# Fitting a minibinder to a DUF1579 protein

The target, a DUF1579 domain-containing protein from a Verrucomicrobiota bacterium: MKVCHYRGMKRFPLFIALPLFAVTMSAQSPTPSDGRDATFEDPLLDKLVGNWRVVRKFGDGRTAENTVRVGWVLNHQFLELHYLDVATPPQYEAMAFIGFDHKMSRYVLHWLDVFGGRASGVIGYGTLDEAAHSIYFTFNNPDGSQFMNAYAFDPATKNWTSVMRQKSKGPWSLFAEDKFSPLASKP

The starting minibinder, 89 residues long: ERFLEEFGTSDAEYRDFMLEFFEESLPEVDPNSDLYRLLRGIDPEATVAEIKGLSARLEGDDRMERMALINNALEAFLEELERRQAARQ

The site lies mostly on the target's strands. Y136, M148, A150, V163 and the loop residue W172 offer nonpolar surface, T127 and T138 offer hydrogen bonds, and R106 and R165 bring positive charge. Another target loop contributes H102, K103 and M104. The starting binder meets the site mainly through helix 5.

All structures here are computer models, and the outcomes drawn from them are predictions, not measurements. Each design edits the best binder so far, called the incumbent.

## 1. L74→K

Q: I need a binder at least as good as the incumbent. Does L74→K clear that bar?

A: No, it is predicted to fall short. Leucine, on helix 5, rests against target T127, while the lysine design has no reliable placement. Positive charge may be unwelcome so near target R106.

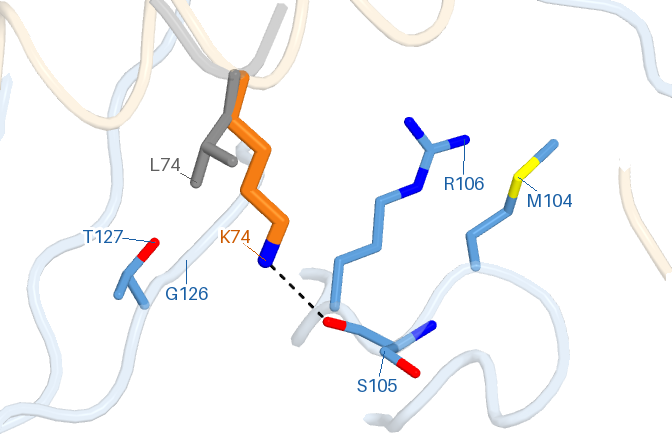
L74→K, with the old side chain gray, the new one orange, and target residues, including R106 and T127, blue. Dashes in these pictures mark polar contacts in a single prediction; the text goes by what most predictions agree on, which may be fewer bonds.

## 2. L74→H

Q: How would you characterise the binding outcome of L74→H?

A: Greatly improved predicted binding. Histidine trades leucine's contact with target T127 for hydrogen bonds to the backbone of target M104 and S105. Binder F3 also engages those residues, although binder K52 and D62 lose contacts. A polar, usually neutral ring plausibly suits this backbone without adding lysine's charge. This becomes the incumbent.

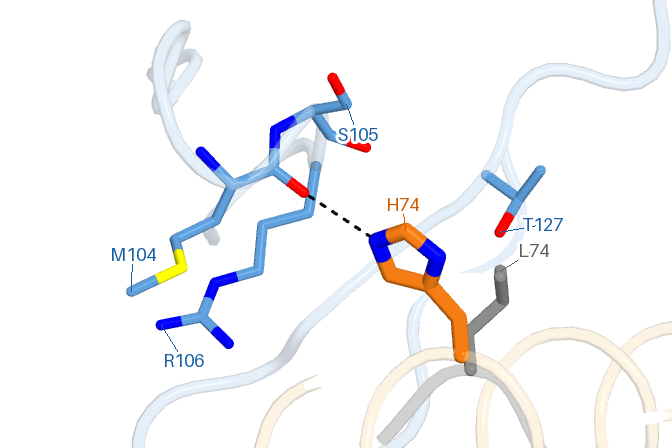
L74→H beside target M104, S105, R106 and T127.

## 3. F7→H

Q: How should F7→H rank against the incumbent?

A: Far below it in predicted binding. Phenylalanine, on helix 1, touches target K103 and M104; histidine keeps only K103. Binder F3, E6 and N72 lose contacts too. The methionine probably favors the larger, less polar ring, and F7 stays.

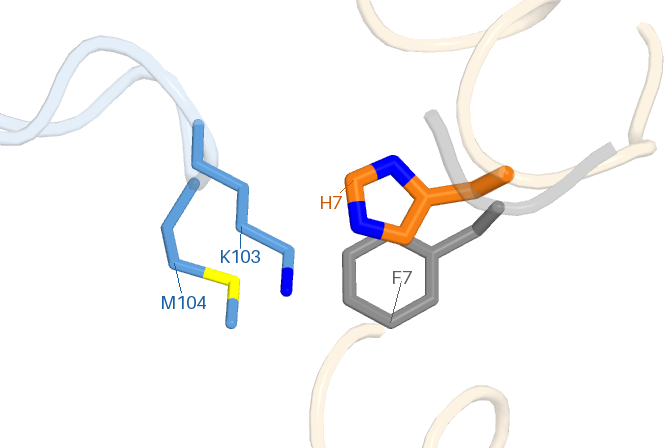
F7→H beside target K103 and M104.

## 4. M64→F

Q: Should I prioritize M64→F when choosing which binders to make?

A: Yes, predicted binding rises. Methionine, on helix 5, lies against target Y136, M148, V163 and R165. Phenylalanine keeps these and reaches target A150, though binder N72 loses its hydrogen bond to target Q146. The broad ring seems to fill this largely nonpolar patch better, and the edit is carried forward.

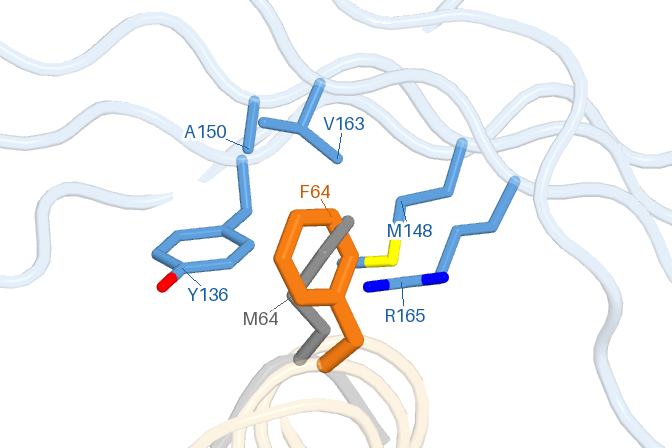
M64→F among target Y136, M148, A150, V163 and R165.

## 5. E6→P + A56→E + D61→T + E75→R

Q: The E6→P + A56→E + D61→T + E75→R design and the incumbent bind about equally. True or false?

A: False; predicted binding is far worse, with no dependable bound arrangement. In the incumbent, D61 and E75 form salt bridges with target R165 and R106 respectively, E6 touches target K103, and A56 grazes target A131. Losing the bridges could hurt, as could proline in helix 1, but no single edit can be blamed.

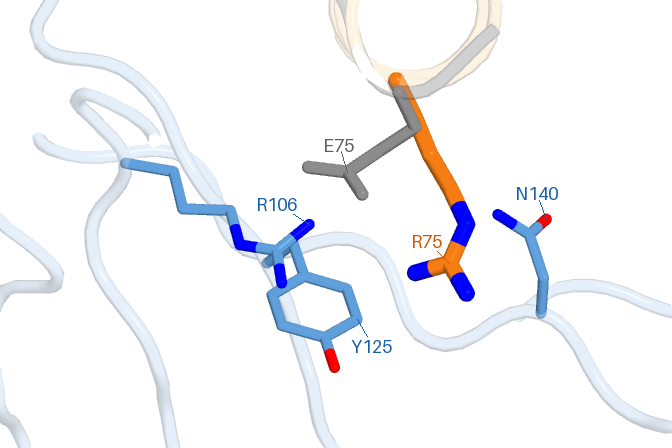
E75→R, laid onto the earlier design's pose, near target R106, Y125 and N140.

## 6. T9→V

Q: Is T9→V at least as good as the incumbent?

A: No, its modelled binding falls short. Neither side chain makes a lasting target contact from this binder loop, so the contacts do not explain the loss. T9 stays.

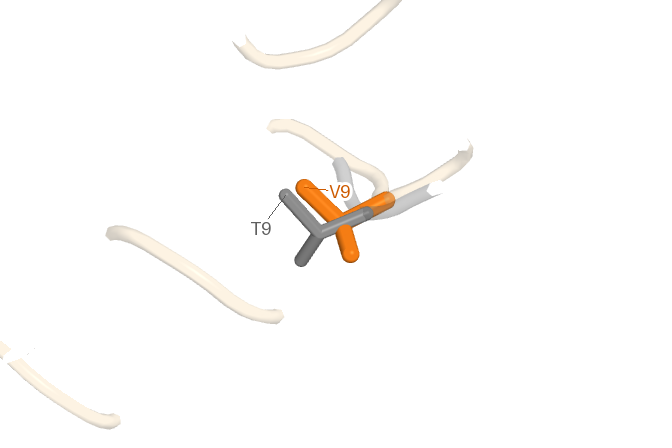
T9→V, with no target residue close enough to draw.

## 7. E6→Q + F7→R + E65→D + L78→F

Q: What happens to binding with E6→Q + F7→R + E65→D + L78→F?

A: It is predicted to weaken. Binder position 6 lets go of target K103, and position 7 swaps packing against target K103 and M104 for a hydrogen bond to the K103 backbone. Position 78 keeps target M104 but shifts from R106 to S105. Position 65 replaces packing against target W172 with a hydrogen bond and adds a salt bridge to target K167. Lost packing may outweigh the new polar contacts, but the edits' effects cannot be separated.

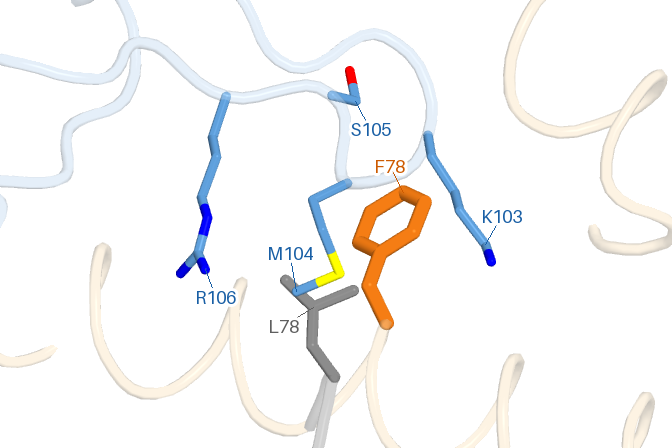
L78→F near target K103, M104, S105 and R106.

## 8. E1→D

Q: Where does E1→D rank against the incumbent?

A: Level with it in predicted binding. Both acidic side chains only brush target S105, so their length appears to matter little. Binder R63 gains contact with target Y136, but the incumbent stands.

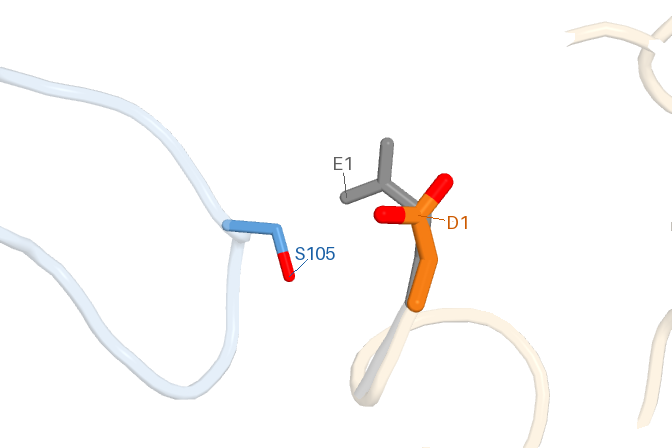
E1→D beside target S105.

## 9. N71→Q

Q: Does N71→Q deserve priority among the binders to make?

A: No, predicted binding falls sharply. Asparagine, on helix 5, hydrogen-bonds to the side chains of target T127 and T138 and the backbone of target T127 and Y136. With glutamine, the binder cannot be placed with confidence. The amide is the same, so the extra methylene likely pushes it out of a closely fitted network.

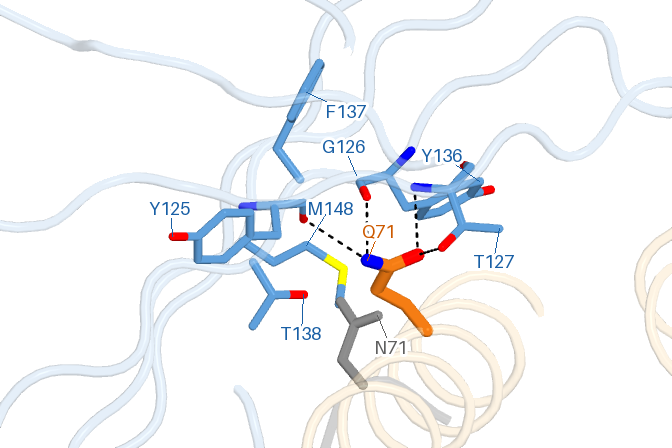
N71→Q among target residues including T127, Y136 and T138.

## 10. F3→Q + A56→F + D61→W + N71→L

Q: True or false: F3→Q + A56→F + D61→W + N71→L leaves binding about the same?

A: False; it is computed to be much worse, and the bound position is uncertain. Leucine cannot make N71's side-chain hydrogen bonds, and tryptophan cannot keep D61's salt bridge with target R165. The binder also loses F3's ring against target M104 and S105, and adds bulk at position 56, near target A131. Any of these could contribute.

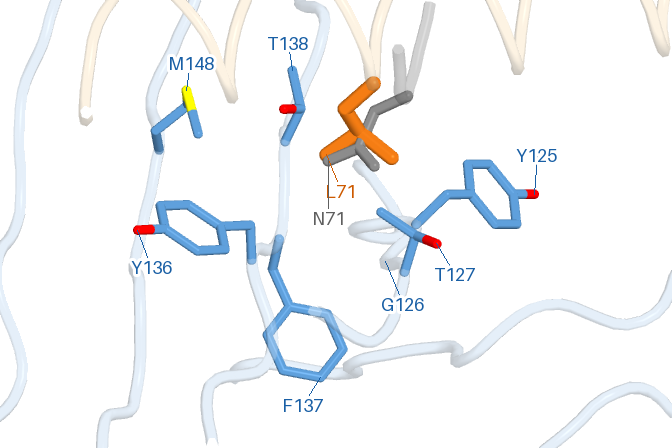
N71→L among target residues including T127, Y136 and T138.

## 11. A68→L

Q: Does A68→L meet the standard set by the incumbent?

A: Yes, it is predicted to match it. Alanine, on helix 5, touches target M148 and W172, and leucine adds T138 and Q146. Nearby, binder D61 and E65 gain contacts while M67 loses one. There seems to be room for bulk without a reward for it, so A68 stays.

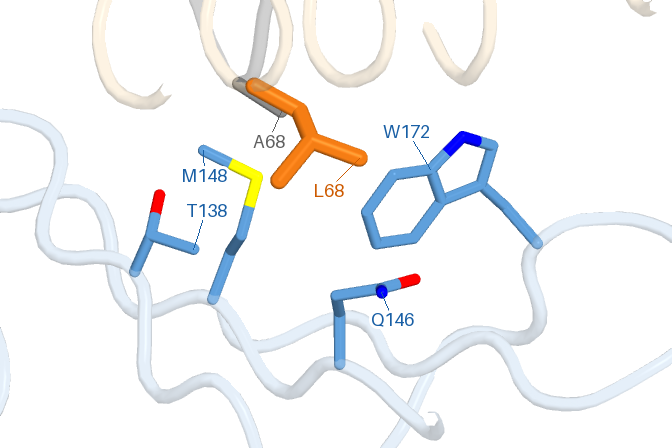
A68→L beside target T138, Q146, M148 and W172.

## 12. L78→K

Q: How does L78→K affect binding?

A: Predicted binding is severely impaired. Leucine, on helix 5, leans on target M104 and R106. Lysine keeps the methionine contact but brings positive charge close to the arginine, and binder F3 and H74 each lose an interaction with target S105. Repulsion is the likely cause.

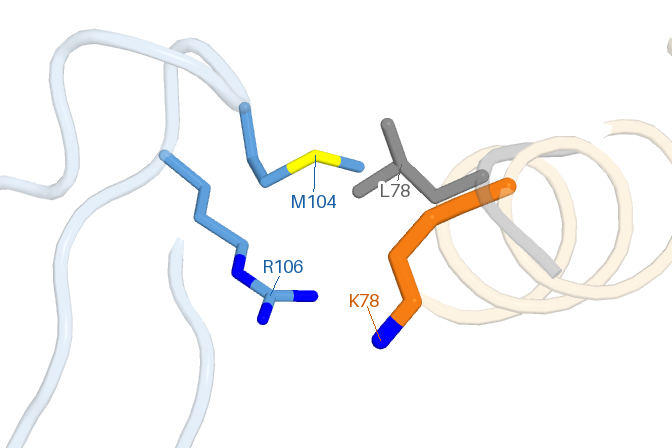
L78→K beside target M104 and R106.

## 13. L4→M + E6→Y + R66→F + L81→A

Q: How should L4→M + E6→Y + R66→F + L81→A rank against the incumbent?

A: Far above it in predicted binding. Where glutamate touches only target K103, tyrosine also covers M104. Binder R2 and F3 gain contacts with target K103, and binder S55 hydrogen-bonds to target D129, while binder F7 and A68 lose some packing. Positions 4, 66 and 81 have no steady target contact before or after. Tyrosine is thus a plausible contributor, though the others may act through the fold. All four edits enter the incumbent.

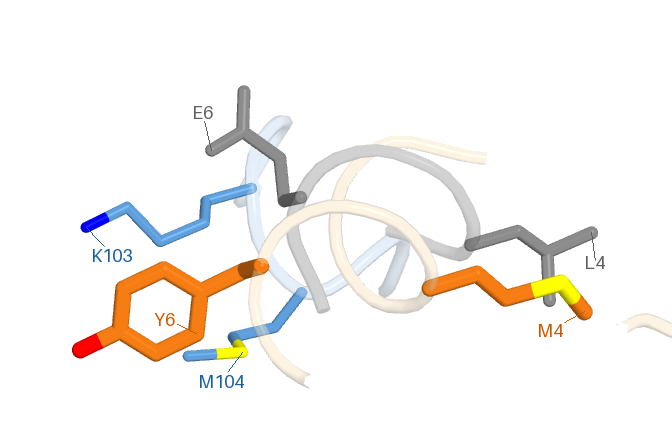
E6→Y + L4→M, shown with target K103 and M104.

## 14. F64→Y

Q: Should F64→Y move up my list of binders to make?

A: There is no particular reason; predicted binding is essentially unchanged. Both rings contact target Y136, M148, A150, V163 and R165. The hydroxyl appears tolerated without adding anything, and F64 stays.

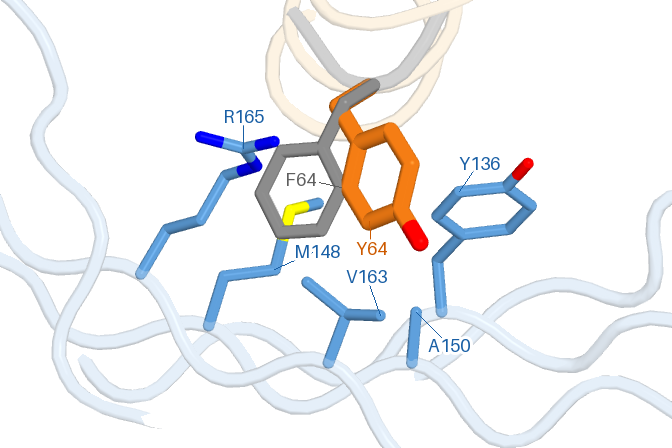
F64→Y among target Y136, M148, A150, V163 and R165.

## 15. R2→Q

Q: The R2→Q design and the incumbent bind about equally. True or false?

A: True, as modelled. Both side chains lie against target H102 and K103, suggesting that this helix 1 contact needs no positive charge. The incumbent keeps R2.

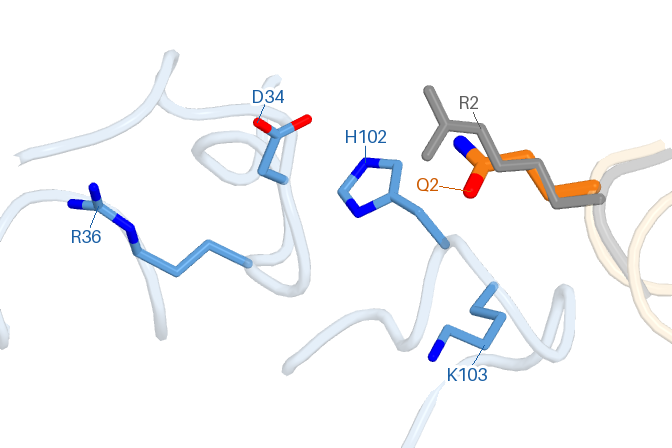
R2→Q near target D34, R36, H102 and K103.

## 16. Y6→N

Q: I need to at least match the incumbent. Does Y6→N do that?

A: No, predicted binding falls short. Tyrosine covers target K103 and M104, whereas asparagine scarcely reaches K103, and binder E1 and R2 lose their contacts. This suggests that the large ring helps seat helix 1 against the target loop. Y6 stays.

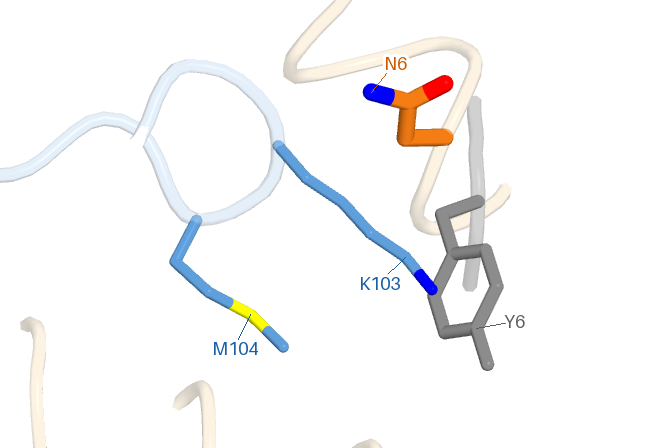
Y6→N beside target K103 and M104.

## What this target wants

The best design carries L4→M + E6→Y + M64→F + R66→F + L74→H + L81→A and is predicted to bind far better than the start, with a confidently modelled interface.

Its sequence: ERFMEYFGTSDAEYRDFMLEFFEESLPEVDPNSDLYRLLRGIDPEATVAEIKGLSARLEGDDRFEFMALINNAHEAFLEEAERRQAARQ

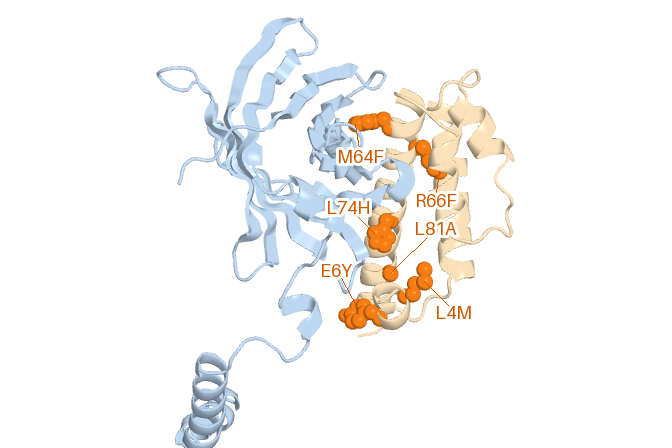
The final complex, with the target pale blue, the binder pale orange, and side chains that differ from the start as orange spheres.

On binder helix 5, the predictions favor an aromatic ring at 64 for the patch around target Y136 and M148, asparagine at 71 for hydrogen bonds around target T127 and T138, and histidine at 74 for the backbone of target M104. Leucine suits position 78. Binder D61 and E75 pair with target R165 and R106, although neither is tested alone.

On helix 1, they favor large aromatic residues against the target's K103–M104 loop: Y6, F7 and, less certainly, F3. Binder positions 1, 2 and 68 tolerate the edits tried.

The predictions argue against lysine at 74 or 78, near target R106, a longer amide at 71, smaller polar residues at 6 or 7, and, for reasons the contacts leave open, valine at 9.